# Nanobody replacements against a bacterial PilZ domain-containing protein

Target, a bacterial PilZ domain-containing protein: MPAQTLRTTLARDAREPVLLDLPTITYAGQSLAIRLVLRLDEQRIWRGKLQFQAAEVDVPRETFEIFCGAREQDLWESVRSLREHHFRDLYRSLE

Starting nanobody, numbered sequentially like the target: QVQLQESGGGLVQPGGSLRLSCAASGTGGIVLLDGWYRQAPGKERELVASITKAGTMEYAESVEGRFTISRDNVKNTLYLQMNSLKPEDTAMYYCRDFLSDSWGQGTQVTVSS

Backbone model:
């Protein structure tokens, strides 16, 4: 007789972000450093957001977690598909 | 411009070991080294081993248990420890930058008695 007990186990790595530096871009004459911040959530979905750091700005701008996927590489693919103007549009929207 | 440099290849007898390294050189380059690939003469390049930033690893069936991929986050360097080498492992070995889909020059591994 099968007895299947479903348990929600809090993933130990769900709260620890993985950081991926991306190539810099130029916006309005300034260099923007870009970082993809990845985490595995409690539902085992990879979530990702972008951080932008301008050289003369103290506080980085940050998107919401606008990327998701079942595998870490899915988020890599999502970011690789973006062109420079997509990053500029995102940065501008975060004023 | 960023260049990828594989190293550590050579001539080795069957059963021997080699450790490959892949590093990026160049100013201002950002890379995402995703794995090791190999190409024997007349054959297509194939994945040997991959590793994600979180540490998830995949291996080709033919090398599982014999090869170990690893990454040194401090040096931003990718390694492949190859043990119990066989003549079938003879190939040029490459690393890849996932972001630019670019390759290094490769390092030759030759396993011969």
């Amino acid at each position: 007789m099968p007895a299947q007990t479903l348990r929600t186990t809090l993933a130990r790595d769900a709260r620890e972000p993985v950081l991926l530096d991306l190539p810099t871009i130029t916006y309005a004459g300034q260099s923007l450093a870009i970082r993809l911040v990845l985490r595995l959530d409690e539902q085992r979905i990879w979530r990702g957001k972008l951080q932008f750091q301008a050289a003369e700005v103290d506080v980085p701008r940050e998107t919401f977690e606008i990327f998701c996927g079942a595998r870490e590489q899915d988020l890599w693919e999502s970011v690789r598909s973006l062109r420079e103007h997509h990053f500029r549009d995102l940065y501008r929207s975060l004023e | 411009q960023v260049q990828l440099q594989e190293s550590g290849g050579g001539l080795v007898q069957p059963g021997g070991s080699l450790r490959l390294s892949c590093a990026a050189s160049g100013t201002g380059g950002i890379v995402l080294l995703d794995g090791w690939y190999r190409q024997a003469p007349g054959k297509e390049r194939e994945l040997v081993a991959s590793i994600t930033k979180a540490g998830t690893m995949e291996y080709a069936e033919s090398v599982e248990g014999r090869f170990t991929i690893s990454r040194d986050n401090v040096k931003n360097t990718l390694y492949l420890q190859m043990n119990s080498l066989k003549p079938e492992d003879t190939a040029m070995y490459y690393c890849r930058d996932f972001l630019s889909d670019s390759w290094g020059q490769g390092t030759q591994v030759t396993v011969s008695s």

Every structure and effect described here is computed, not measured.

## K to N at position 53, A to S at position 54

Q: In the binder's CDR2, K53 lies against target V18 and L20, and A54 against target W46. Both hydrogen-bond through backbone to target E72. What do two small polar replacements do?

A: Predicted binding is much weaker, with no reliable pose. These greasy target residues probably suit alanine's methyl and lysine's long hydrocarbon stem better. The starting design remains the parent sequence.

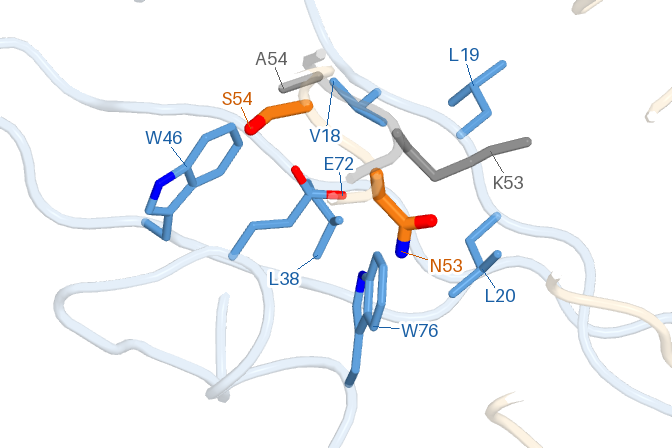
Replacements at 53 and 54 on the parent's pose near target V18, L20 and W46, with old side chains gray, new ones orange and target residues blue. The close-ups each come from a single predicted structure, whose polar contacts are dashed; the text goes by what most predictions agree on, which may be fewer bonds.

## I to V at position 30, F to E at position 98

Q: Binder I30, in CDR1, touches target D21 and L22. Binder F98, in CDR3, rests on target W76, E77 and R80, with a backbone hydrogen bond to R80. How does this design fare?

A: The calculation strongly disfavors it and cannot place it reliably. Glutamate may be responsible, since it removes a ring from target W76 and brings negative charge near E77.

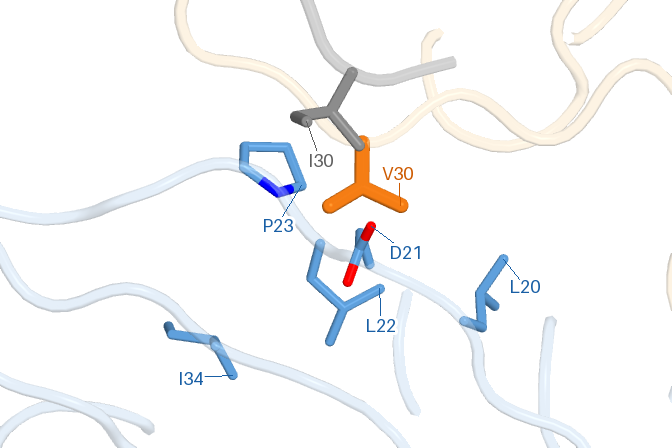
I to V at position 30 on the parent's pose, near target D21 and L22.

## T to W at position 52, R to Y at position 96

Q: Binder T52, in CDR2, hydrogen-bonds to target E72 and contacts E72, Q73 and W76. Binder R96, in CDR3, sits near the similarly charged target R80. What follows from making both aromatic?

A: Predicted binding is stronger, and this design becomes the parent sequence. W52 covers the same three helix residues without threonine's hydrogen bond, while Y96 hydrogen-bonds to target R80. Broader packing and relief of repulsion could both contribute.

The pose also shifts. Binder L47 reaches target Q4 and L6, and binder K53 reaches W76. Binder L32 leaves target L20, and binder D34 leaves W76.

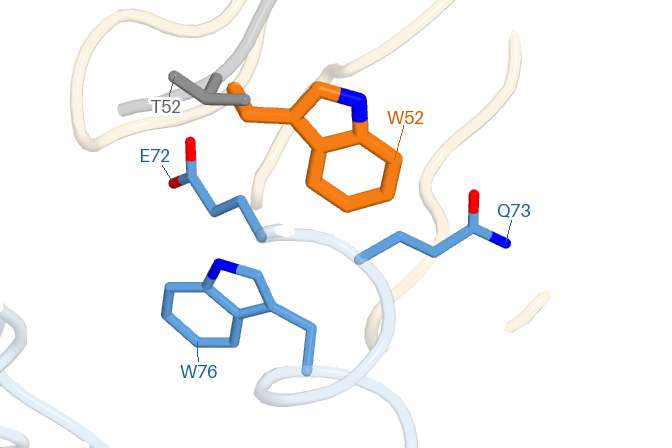
T to W at position 52 near target E72, Q73 and W76, with the old binder on the new pose.

## W to T at position 52, K to Y at position 53

Q: Binder W52 covers target E72, Q73 and W76, while binder K53 touches L20 and W76 and bonds through backbone to E72. What if the aromatic ring moves one position along?

A: Predicted binding is far weaker, and no dependable pose emerges. Threonine probably covers less of the helix, and tyrosine may fit poorly in lysine's place.

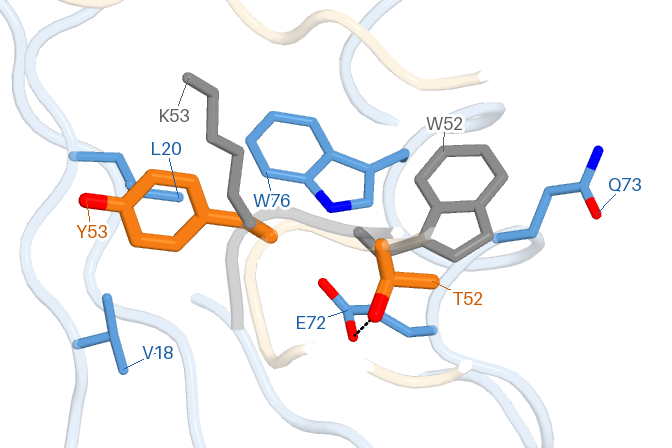
Replacements at 52 and 53 near target L20, E72 and W76.

## W to T at position 52, L to F at position 99

Q: Binder W52 lies on the target's E72–W76 stretch, and L99, in CDR3, only grazes target W76 and R80. What does shrinking one and enlarging the other do?

A: The design is heavily disfavored by the calculation, and its placement is uncertain. Losing tryptophan again accompanies a drop, suggesting that this parent relies on it, although phenylalanine could also interfere.

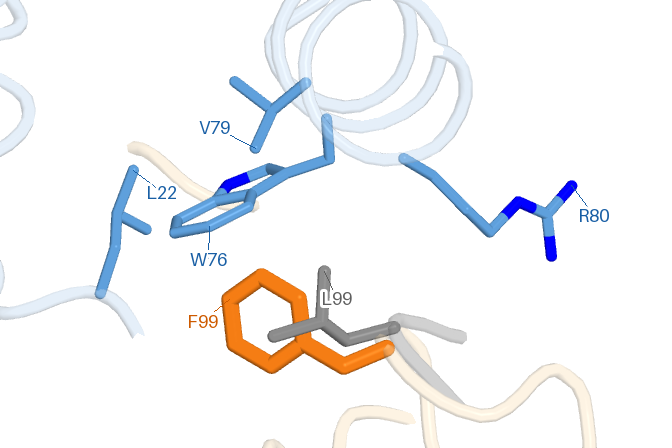
L to F at position 99 on the parent's pose, near target W76 and R80.

## K to N at position 53, M to T at position 57

Q: Binder K53 spans target L20 and W76, and M57, in CDR2, pairs backbone to backbone with target T9. How do shorter, polar side chains compare?

A: They give much weaker predicted binding and no trustworthy pose. Asparagine may be too short to reproduce lysine's packing, while M57's backbone contact says little about threonine's effect.

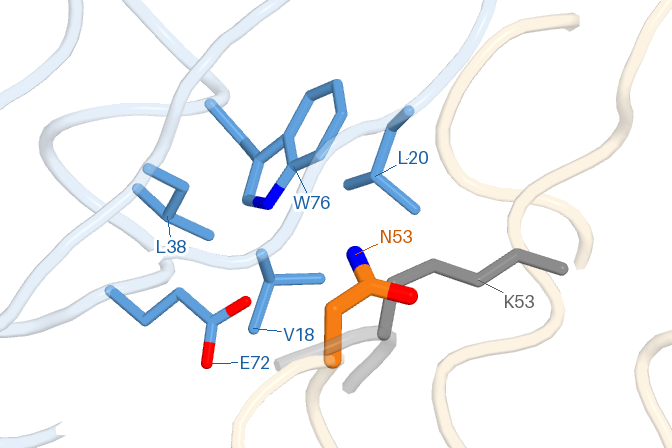
K to N at position 53 near target V18, L20 and W76.

## W to N at position 52, K to D at position 53

Q: Binder W52 and K53 both contact target W76 and E72. What happens with an amide and an acid here?

A: The calculation strongly disfavors the pair, leaving the pose unresolved. Both replacements remove nonpolar surface, and aspartate may be repelled by target E72.

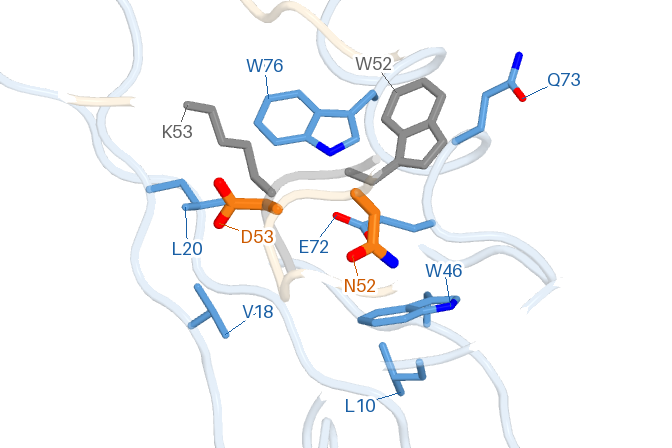
Replacements at 52 and 53 on the parent's pose, near target L20, E72 and W76.

## G to Y at position 55, T to Y at position 56

Q: In CDR2, binder G55 pairs with target A11's backbone. Binder T56 sits against target E72, with side-chain and backbone hydrogen bonds. What do two tyrosines do?

A: Predicted binding weakens sharply, without a credible pose. The rings may crowd a close-fitting loop, which could also need glycine's flexibility.

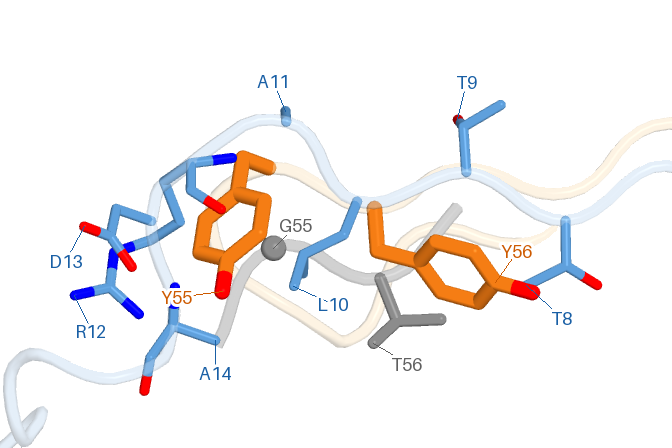
Tyrosines at 55 and 56 on the parent's pose, near target T9, L10 and A11.

## T to Y at position 56, F to E at position 98

Q: Binder T56 hydrogen-bonds to target E72, and binder F98 lies along Q73, W76, E77 and R80. How does replacing both turn out?

A: Predicted binding is far weaker, with no settled pose. Tyrosine probably cannot position its hydroxyl as threonine does, and glutamate sacrifices aromatic packing. Either could explain the loss.

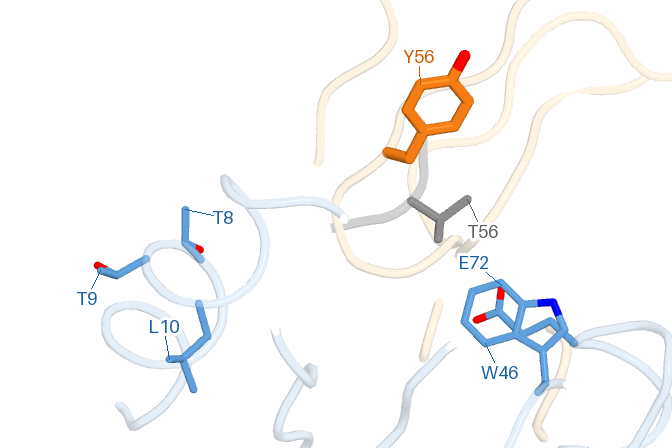
T to Y at position 56 near target L10, W46 and E72.

## L to V at position 32, A to I at position 54

Q: Binder L32, in CDR1, touches target W76. Binder A54 nestles against target V18, W46 and E72, bonding through backbone to E72. What comes of resizing these nonpolar residues?

A: The calculation disfavors the design by a wide margin and finds no reliable pose. Isoleucine may overfill the space that alanine occupies.

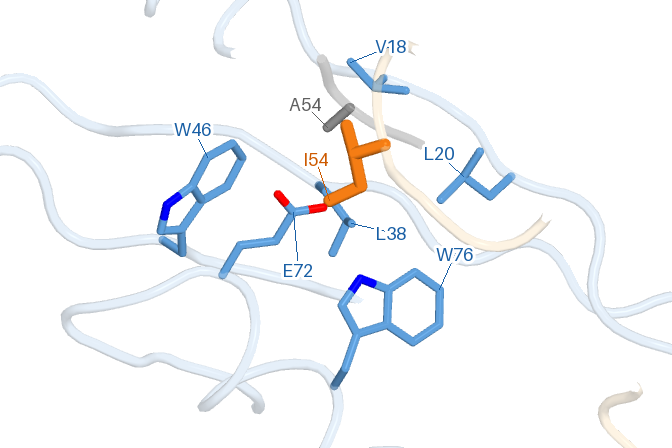
A to I at position 54 near target V18, L38 and W46.

## L to V at position 32, Y to F at position 96

Q: Binder L32 contacts target W76, and binder Y96 hydrogen-bonds to target R80. What is the effect of trimming both?

A: Predicted binding is about unchanged, and the parent sequence stays. V32 still reaches target W76. F96 only brushes R80, but binder D101 gains a salt bridge to it, perhaps compensating. Since valine is tolerated here, isoleucine at 54 is the likelier cause of the previous design's loss.

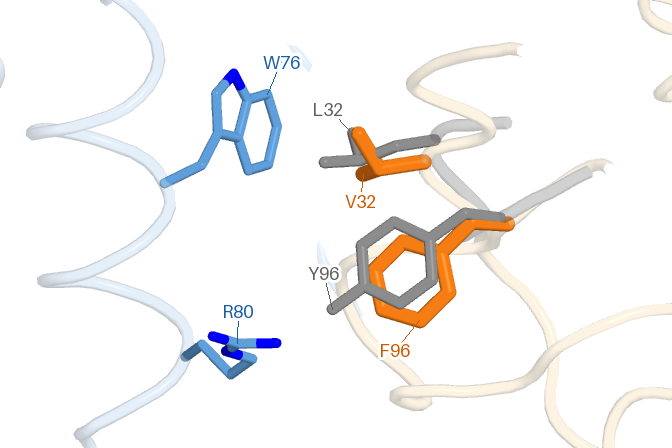
Replacements at 32 and 96 near target W76 and R80.

## K to I at position 53, D to Y at position 101

Q: Binder K53 contacts target L20, W76 and E72, while D101, in CDR3, is at the fringe of target R80. What does removing both charges do?

A: Predicted binding is much weaker. I53 keeps target W76 and the backbone bond to E72 but loses L20, and Y101 leans on R80. Binder I30 loses target L22, and binder T56 loses its backbone bond to E72. Lysine's reach may matter, as may charge complementarity at either site.

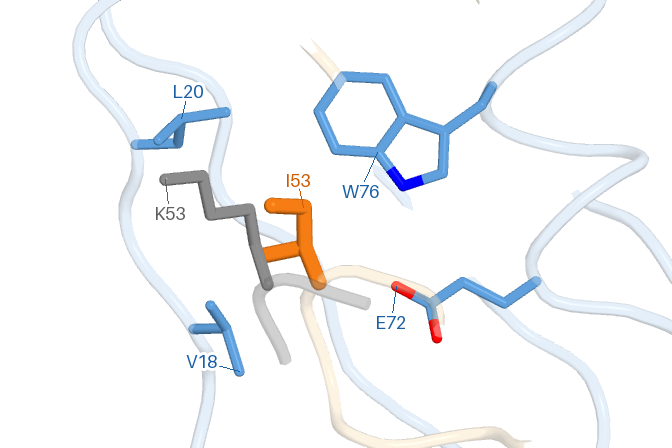
K to I at position 53 near target L20, E72 and W76.

## M to L at position 57, E to H at position 58

Q: In CDR2, binder M57 pairs with target T9's backbone, and binder E58 rests on target T8. How does this strand respond?

A: The design is strongly disfavored by the calculation, with no dependable placement. The contacts do not explain so large an effect.

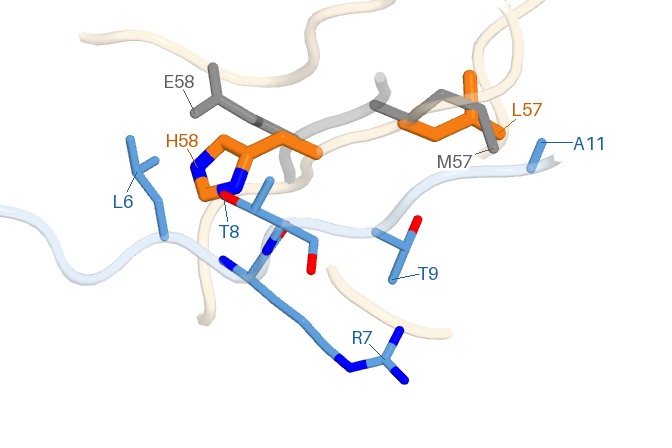
Replacements at 57 and 58 on the parent's pose, near target R7, T8 and T9.

## E to I at position 58, F to P at position 98

Q: Binder E58 touches target T8, and binder F98 lines the helix, bonding through backbone to target R80. What do isoleucine and proline bring?

A: They bring far weaker predicted binding and an uncertain pose. Proline removes the aromatic ring and may distort CDR3. Isoleucine's share is unknown.

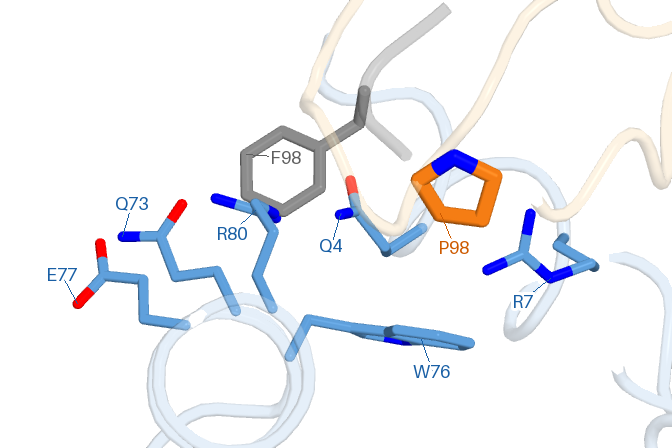
F to P at position 98 near target W76, E77 and R80.

## I to V at position 30, Y to I at position 59

Q: Binder I30 contacts target D21 and L22, and Y59, in CDR2, pairs with target R7's backbone. How do smaller, branched side chains fare?

A: The calculation favors this design, which becomes the parent sequence. V30 now touches target L22 and P23, and I59 preserves the backbone pairing. Valine may fit the target loop better, and isoleucine generally suits strands, but neither is tested alone. The result also points to glutamate at 98 as the problem in the earlier V30 design.

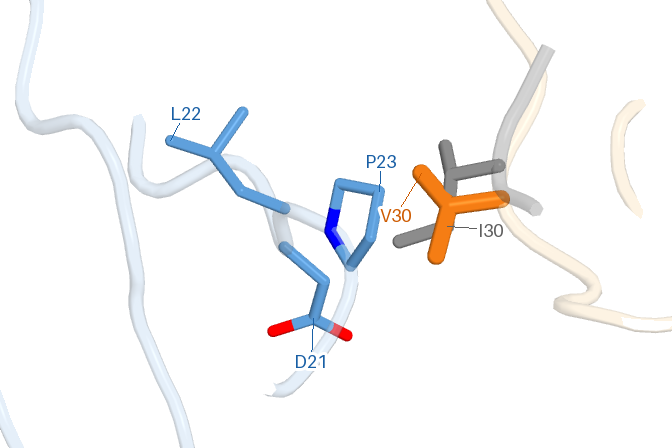
I to V at position 30 near target D21, L22 and P23.

## T to V at position 56, M to S at position 57

Q: Binder T56 hydrogen-bonds to target E72, and binder M57 pairs with target T9. What if the hydroxyl moves from 56 to 57?

A: Predicted binding drops steeply, and neither new residue holds a consistent target contact. Valine has threonine's shape but cannot supply its side-chain hydrogen bond, and serine may support the strand less well.

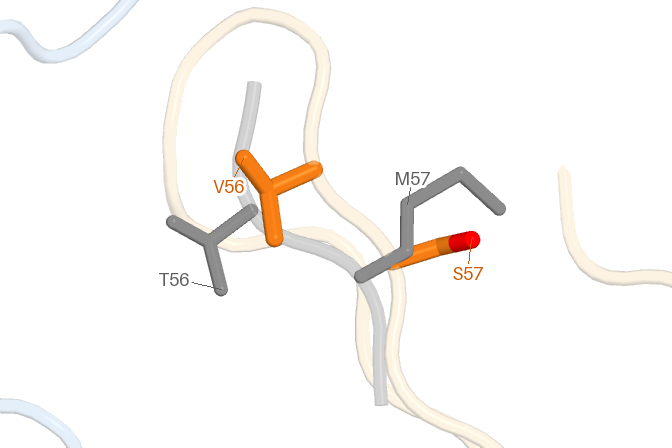
Replacements at 56 and 57, with the old binder on the new pose.

## G to T at position 55, F to W at position 98

Q: Binder G55 pairs with target A11. Binder F98 rests on target W76, E77 and R80, with a backbone bond to R80. What does enlarging both do?

A: The calculation heavily disfavors this design and yields no convincing pose. Threonine may strain the loop, or tryptophan may be too bulky against the helix.

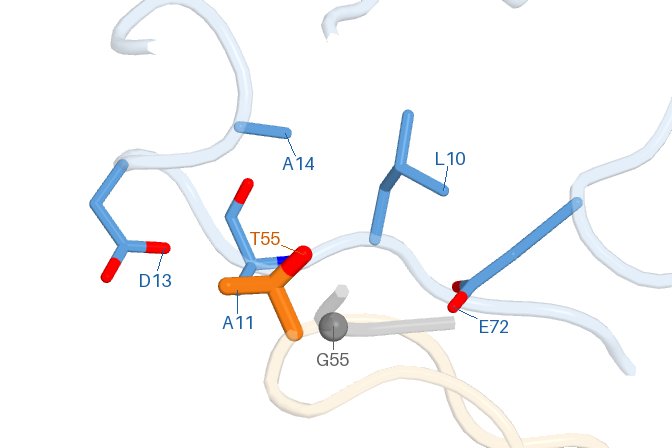
G to T at position 55 on the parent's pose, near target L10, A11 and E72.

## The resulting design

The best design carries I to V at position 30, T to W at position 52, Y to I at position 59 and R to Y at position 96. Its predicted binding is much stronger than the starting design's, and its modelled interface is moderately confident.

Final sequence: QVQLQESGGGLVQPGGSLRLSCAASGTGGVVLLDGWYRQAPGKERELVASIWKAGTMEIAESVEGRFTISRDNVKNTLYLQMNSLKPEDTAMYYCYDFLSDSWGQGTQVTVSS

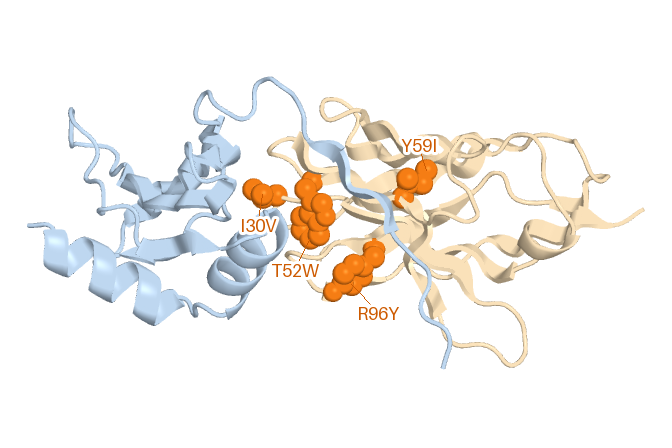
The final complex, with the target pale blue, the binder pale orange and changed side chains as orange spheres.

## What this target wants

Replacements come in pairs throughout, so single-position preferences are inferences.

On the target's E72–R80 helix, the predictions favor aromatic binder residues: W52, F98, and tyrosine or phenylalanine at 96. They favor keeping a long lysine at 53 across target L20 and W76, a small alanine at 54 beside W46, and T56's hydroxyl for E72. Binder D101 adds a salt bridge to R80, while modest nonpolar residues at 30 and 32 meet target L22 and W76.

Along the target's T5–A11 stretch, binder G55, M57, I59 and E61 pair backbone to backbone with A11, T9, R7 and T5, and binder E64 forms a salt bridge with R7. The predictions favor preserving this arrangement, including M57 and E58.

They disfavor designs with added bulk at 54 to 56, small polar residues at 52 or 53, or glutamate, proline or tryptophan at 98. Positive charge facing target R80 is probably also best avoided.